Mutating a nanobody against a Bacillales group-specific protein

The target is a group-specific protein from Bacillales.

Target sequence: MQNEEMDNIKIQIQKVMDLVYEKKNQREHKFLDTLLDKLKELSETVNTNSNIDELRKDSKLKGALRAYFDTNLVESYDEPLVIELDKLEVMLQQKTN

Starting nanobody sequence: QVQLVESGGGMVQPGGSLRLSCAASGFTFRIHAMSWVRRAPGKGPEWVSVIEFGRGRASYADSVEGRFTISRDNAKNTLYLQMNSLKPEDTALYYCARNKGPRPTEFDYWGQGTQVTVSS

Modelled complex:
């Protein structure tokens, strides 16, 4: 149960990182550097066997999609980075008891 | 398949009210800005209103501000337009449109439209 969720999060983090690298090949922008740093930190946290509930409390990516929308980098709401970053943020939302 | 299906149009007397709905499917509704656009007889499209993604700040054309209210229900994937104090000049085919990106006048999908007719 938690192992499957953590594995899915690991996969999604890498998917988003790959898309950030692709965007960086097209445009230089401080937002992309910051997002990549946050994704690398999150990936290290997941790899050290942290509890998923503790991971979600960290909320390092909270608001990342909104911040992306405030940049001049967004070409459409359908672009892959928008879609996959949204999915990752949903996976990292705190669950209520 | 992105689909936008408008409903709620009809005939109404001047001063009346109507509420339009737009059922959205085939995409993540909550992260898209959404607009209403109308086309009056013999005229080109006129932007009416936009609501931003998420919790939704709204903007309106001068001709409808104070009379129309755009809203969204992200849990139901539905966009709304409450139209009050309707005038004959509001007679048009009203379209639900999905904004392509942050630029407010670019749309990538449209519904079939719902007719609003305001006459005595």

All complexes here are computed models, and the binding outcomes are predictions drawn from them, not measurements.

Trial 1 mutates the nanobody's threonine 28 to lysine and alanine 33 to methionine, both in CDR1. Thr28 grazes target Asp86, and Ala33 rests against target Tyr77. Bearing these mutations, the binder is predicted to bind far less strongly, so the starting design remains the parent sequence. No reliable complex emerges to show which mutation is responsible.

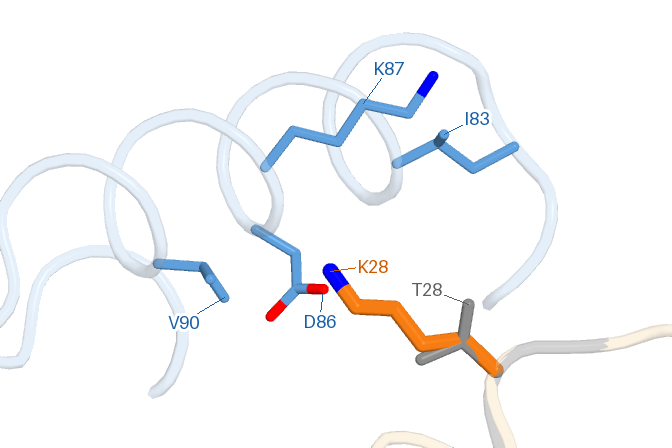
Threonine 28 to lysine, overlaid on the parent's pose, with the old side chain gray, the new one orange, and target Ile83, Asp86, Lys87 and Val90 blue. Dashes in these pictures mark polar contacts in a single prediction; the text counts only contacts that most of the models share.

Trial 2 changes lysine 100 to isoleucine in CDR3. Lys100 lies against target Ser76 and shares a backbone-to-backbone hydrogen bond with target Tyr77. The prediction is reduced binding. The variant has no dependable pose, but a branched isoleucine may disturb the backbone shape needed for that bond.

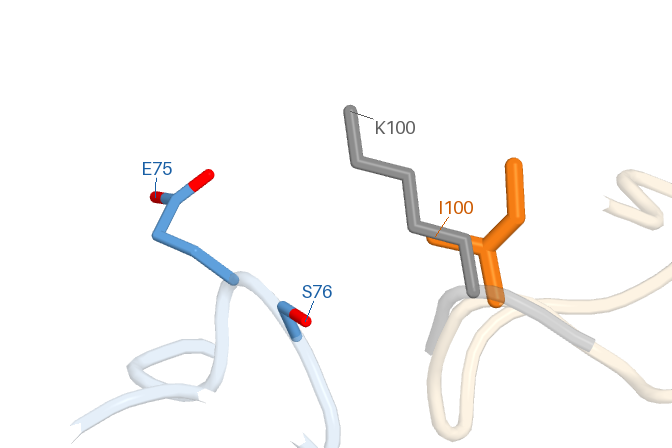
Lysine 100 to isoleucine, beside target Glu75 and Ser76.

Trial 3 changes arginine 55 to tryptophan in CDR2 and glycine 101 to isoleucine in CDR3. Arg55 brushes target Arg66, and Gly101 brushes target Ser76 and Tyr77. With both mutations in place, the target is expected to be engaged about as well as by the parent sequence, which is retained. Both new side chains make only glancing contact. Binder Pro102 gains packing against target Phe69, while binder Ala33 trades its packing on target Tyr77 for a backbone hydrogen bond, apparently without net benefit.

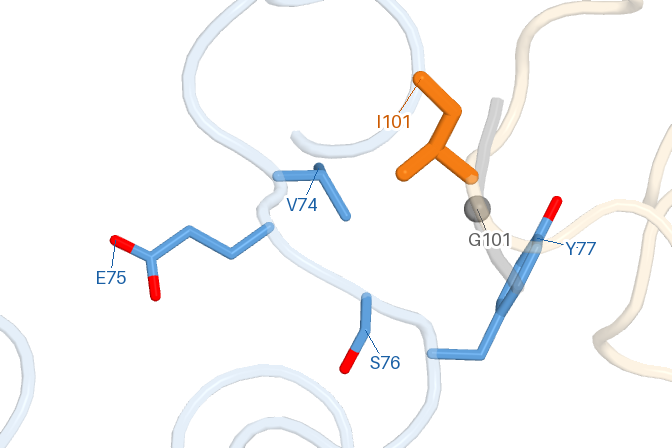
Glycine 101 to isoleucine, beside target Val74, Glu75, Ser76 and Tyr77.

Trial 4 changes isoleucine 31 to methionine and histidine 32 to valine in CDR1. Ile31 lightly touches target Leu65, Phe69, Tyr77, Val82 and Asp86, while His32 leans on target Tyr77. The resulting binder is predicted to bind far less strongly. It cannot be placed with confidence, though losing a ring beside the target's tyrosine is one possible cause.

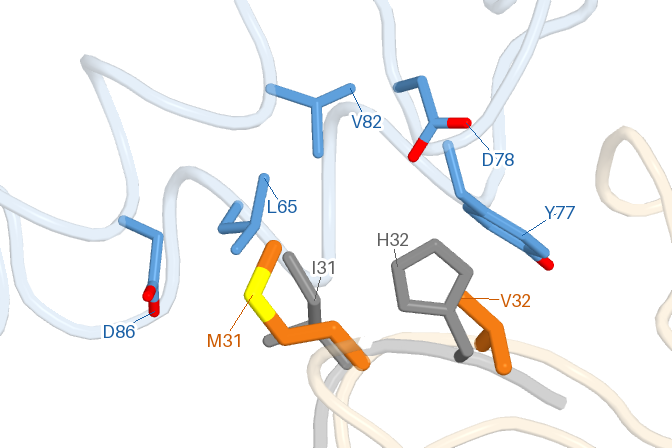
Isoleucine 31 to methionine and histidine 32 to valine, near target Leu65, Tyr77, Asp78, Val82 and Asp86.

Trial 5 changes histidine 32 to phenylalanine and glycine 54 to leucine. His32 contacts target Tyr77, whereas Gly54, in CDR2, has no steady partner. The computed result is enhanced binding, and this variant becomes the parent sequence. Phe32 covers target Tyr77 and Asp78, and Leu54 reaches target Arg66. Both plausibly bury more surface, although this trial cannot divide the credit.

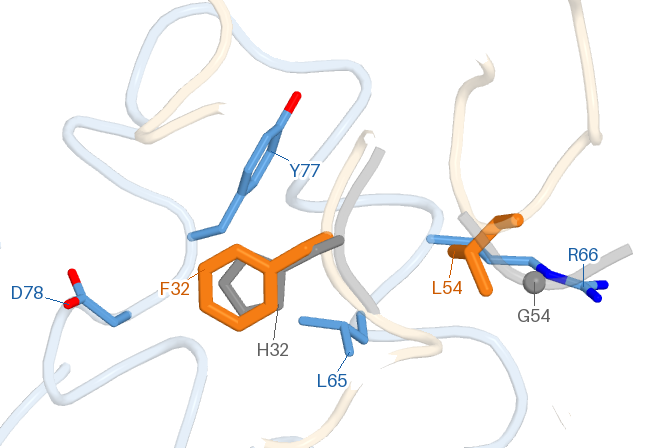
Histidine 32 to phenylalanine and glycine 54 to leucine, with target Leu65, Arg66, Tyr77 and Asp78.

Trial 6 changes phenylalanine 32 to histidine and glycine 101 to asparagine. Phe32 sits against target Tyr77 and Asp78, and Gly101 skims target Glu75, Ser76 and Tyr77. With this pair in place, modeled binding roughly matches that of the parent sequence, which stays. His32 keeps only the tyrosine contact. Asn101 hydrogen-bonds to the backbone of target Glu75, binder Arg103 bonds to that of target Val74, and binder Pro102 meets target Phe69. A gain in CDR3 may be offsetting a loss in CDR1.

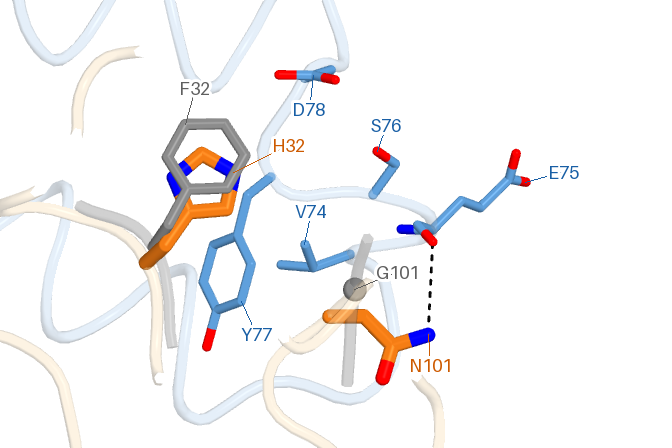
Glycine 101 to asparagine and phenylalanine 32 to histidine, along target Val74 through Asp78.

Trial 7 pairs phenylalanine 32 to histidine with leucine 54 to lysine. Phe32 contacts target Tyr77 and Asp78, and Leu54 contacts target Arg66. Bearing these mutations, the binder is expected to bind less strongly. His32 again loses the aspartate contact, and Lys54 scarcely reaches the arginine, perhaps because their positive charges repel.

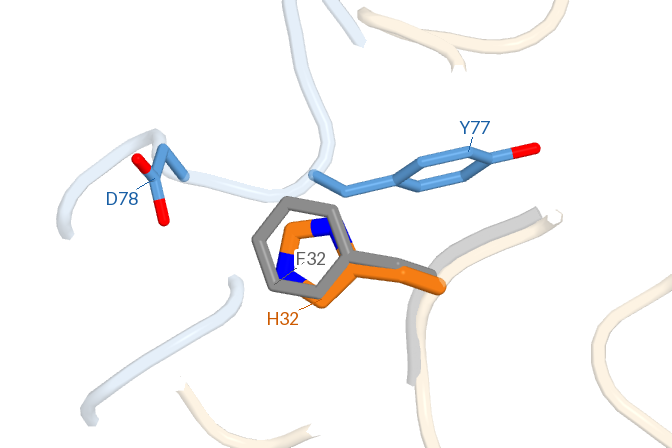
Phenylalanine 32 to histidine, beside target Tyr77 and Asp78.

Trial 8 changes alanine 33 to methionine and glycine 101 to glutamine. Ala33 rests on target Tyr77, and Gly101 skims the target loop from Glu75 to Tyr77. The prediction is greatly reduced binding, with no trustworthy pose. Methionine 33 also appears in trial 1, which suggests that room there is limited, but neither trial isolates it.

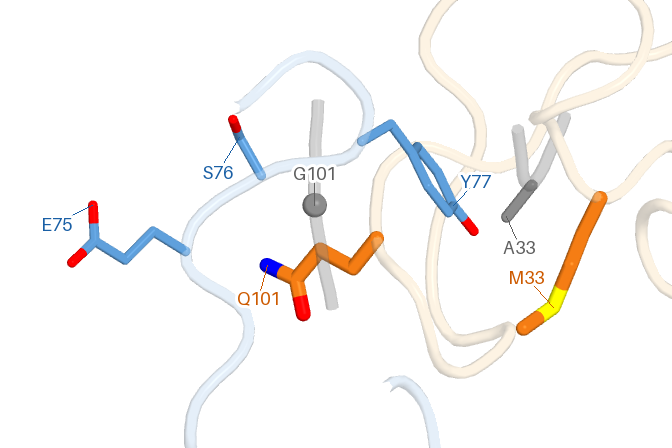
Glycine 101 to glutamine and alanine 33 to methionine, near target Glu75, Ser76 and Tyr77.

Trial 9 changes asparagine 99 to leucine and aspartate 108 to leucine in CDR3. Asn99 grazes target Tyr77, and Asp108 sits near the like charge of target Asp78. With both leucines in place, predicted engagement is far worse than for the parent sequence. No convincing complex is available to explain this. Removing a repulsion might seem helpful, but these polar residues may support the shape of CDR3.

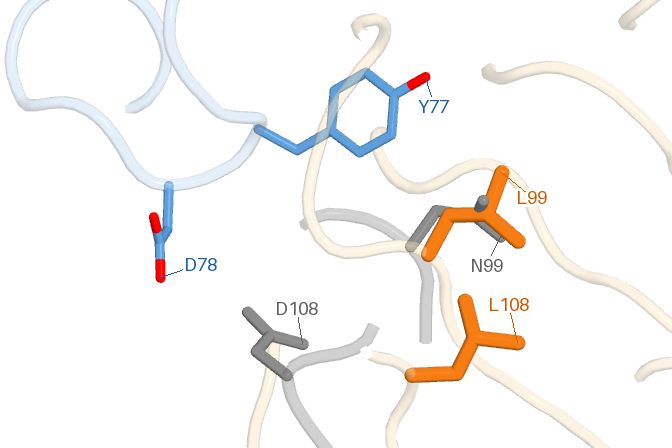
Asparagine 99 to leucine and aspartate 108 to leucine, near target Tyr77 and Asp78.

Trial 10 combines phenylalanine 32 to histidine with alanine 33 to glycine. Both parent residues press against target Tyr77, and Phe32 also meets target Asp78. This binder is computed to bind less strongly. His32 loses the aspartate contact and Gly33 hardly touches the tyrosine, so the fit around this target loop probably loosens.

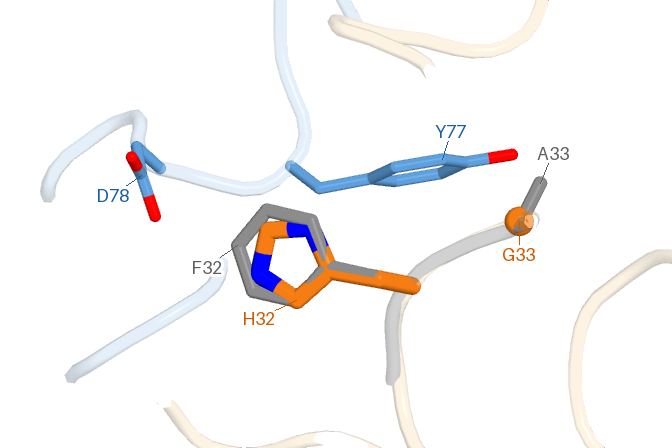
Phenylalanine 32 to histidine and alanine 33 to glycine, beside target Tyr77 and Asp78.

Trial 11 changes only glycine 101 to asparagine, where the glycine lightly touches target Glu75, Ser76 and Tyr77. The prediction is enhanced binding, and the mutation joins the parent sequence. The CDR3 contacts of trial 6 return: Asn101 and Arg103 bond to the target backbone at Glu75 and Val74, respectively, and Pro102 meets target Phe69. The short amide seems well suited to exposed loop backbone. This variant differs from that of trial 6 only at position 32, so the comparison also favors phenylalanine over histidine there.

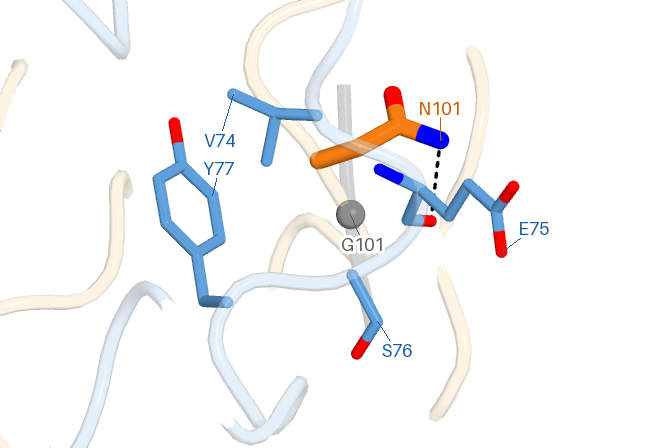
Glycine 101 to asparagine, with target Val74, Glu75, Ser76 and Tyr77.

Trial 12 changes arginine 30 to glutamine and alanine 33 to glycine in CDR1. Arg30 forms a salt bridge with target Asp86, and Ala33 contacts target Tyr77. With these mutations in place, the target is expected to be engaged far worse than by the parent sequence. The pose is uncertain, but losing both a charge pair and a packing methyl group could account for the drop.

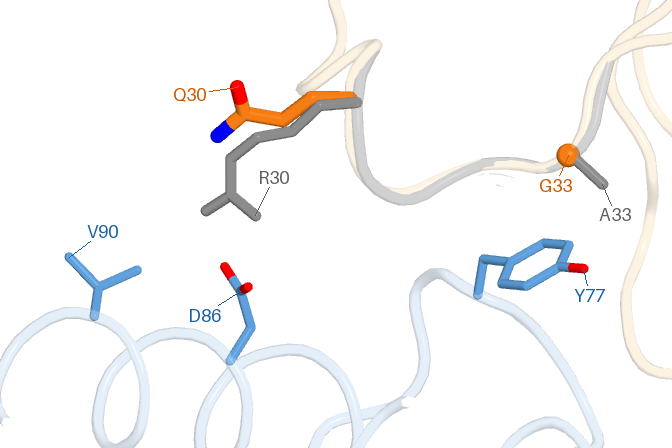
Arginine 30 to glutamine and alanine 33 to glycine, overlaid on the parent's pose near target Tyr77, Asp86 and Val90.

Trial 13 changes phenylalanine 53 to glycine in CDR2 and arginine 103 to asparagine in CDR3. Phe53 lies against target Leu65 and Phe69, and Arg103 bonds to the backbone of target Val74. Bearing both mutations, the binder is predicted to bind more strongly and becomes the parent sequence. Neither new residue holds a steady contact. However, binder Leu54 now reaches target Leu65 and Phe69, and binder Arg55 settles against target Arg66. Glycine may let its neighbors fit the helix more closely, though the two mutations are not tested separately.

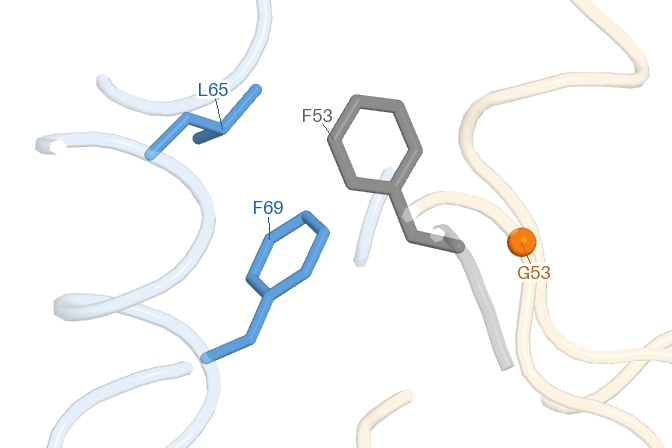
Phenylalanine 53 to glycine, beside target Leu65 and Phe69.

Trial 14 changes isoleucine 31 to phenylalanine and proline 102 to tryptophan. Ile31 now packs against target Phe69, Tyr77 and Asp86, and Pro102 against target Phe69, Val74 and Tyr77. The computed result is sharply reduced binding. No reliable pose emerges, and either large ring could be crowding an already filled space.

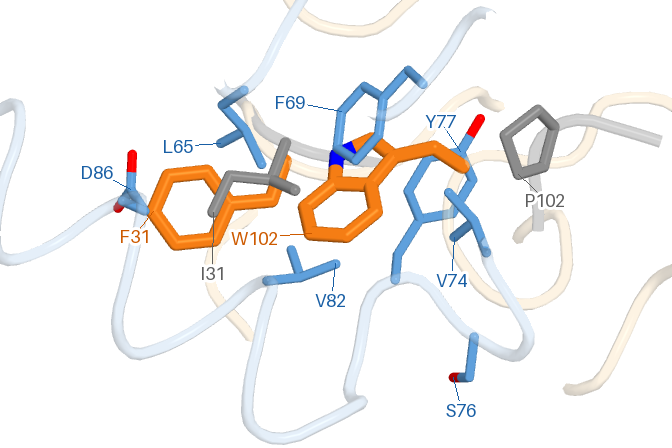
Proline 102 to tryptophan and isoleucine 31 to phenylalanine, overlaid on the parent's pose near target Phe69, Val74, Tyr77 and Asp86.

Trial 15 changes leucine 54 to glutamine and proline 102 to alanine. Leu54 spans target Leu65, Arg66 and Phe69, while Pro102 spans target Phe69, Val74 and Tyr77. With this pair in place, modeled engagement is far worse than for the parent sequence. Gln54 retains only the phenylalanine contact, and Ala102 merely brushes the two aromatic rings. Lost hydrophobic packing is the likely cause.

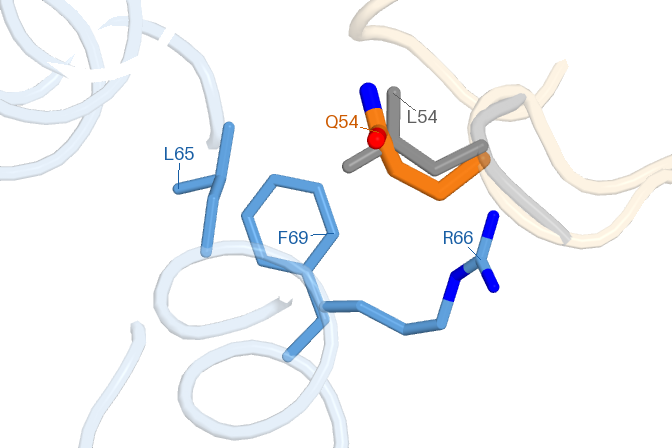
Leucine 54 to glutamine, with target Leu65, Arg66 and Phe69.

Trial 16 changes arginine 55 to aspartate and asparagine 99 to valine. Arg55 lies along target Arg66 and forms a salt bridge with target Asp70, while Asn99 grazes target Tyr77. Bearing these mutations, the binder is predicted to bind less strongly. Asp55 pairs with target Arg66 instead, and Val99 packs against target Tyr77. Meanwhile, binder Arg57 sits near the like charge of target Arg66, and binder Asn101 loses its bond to target Glu75. These costs appear to outweigh the new contacts.

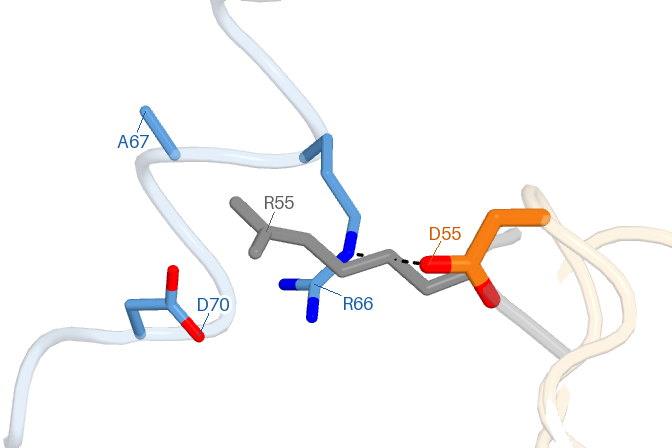
Arginine 55 to aspartate, near target Arg66, Ala67 and Asp70.

The best design overall comes from trial 13 and carries Phe32, Gly53, Leu54, Asn101 and Asn103. Its interface is modeled with confidence, and it is predicted to bind far better than the starting nanobody.

Final sequence: QVQLVESGGGMVQPGGSLRLSCAASGFTFRIFAMSWVRRAPGKGPEWVSVIEGLRGRASYADSVEGRFTISRDNAKNTLYLQMNSLKPEDTALYYCARNKNPNPTEFDYWGQGTQVTVSS

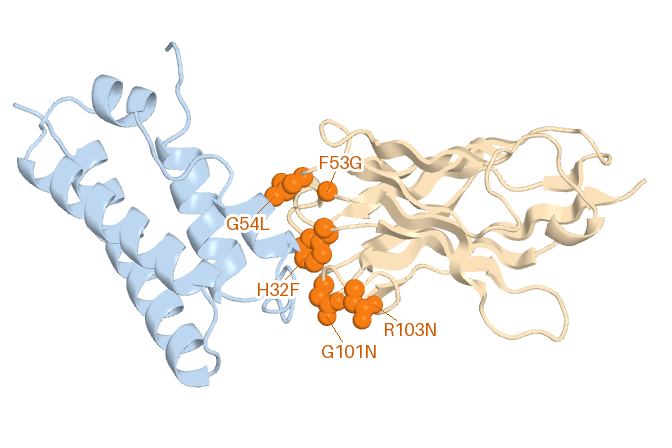
The final complex, with the target pale blue, the binder pale orange, and side chains that differ from the start as orange spheres.

The predictions favor a binder that surrounds target Tyr77 and Phe69 with closely fitting nonpolar side chains: isoleucine at 31, phenylalanine at 32, a small alanine at 33 and proline at 102. Against the target helix bearing Leu65, Arg66 and Phe69, they favor leucine at 54, possibly helped by glycine at 53. Along the target loop, they favor Lys100 and Asn101, which hydrogen-bond to its backbone. Binder arginines 30, 55 and 98 complete the interface by pairing with target Asp86, Asp70 and Asp78, respectively.

The predictions disfavor isoleucine at 100. With less certainty, because the mutations come in pairs, they also argue against extra bulk at 31, larger or smaller residues at 33 and 102, polar side chains at 54, loss of positive charge at 30 or 55, and hydrophobic replacements at 99 and 108.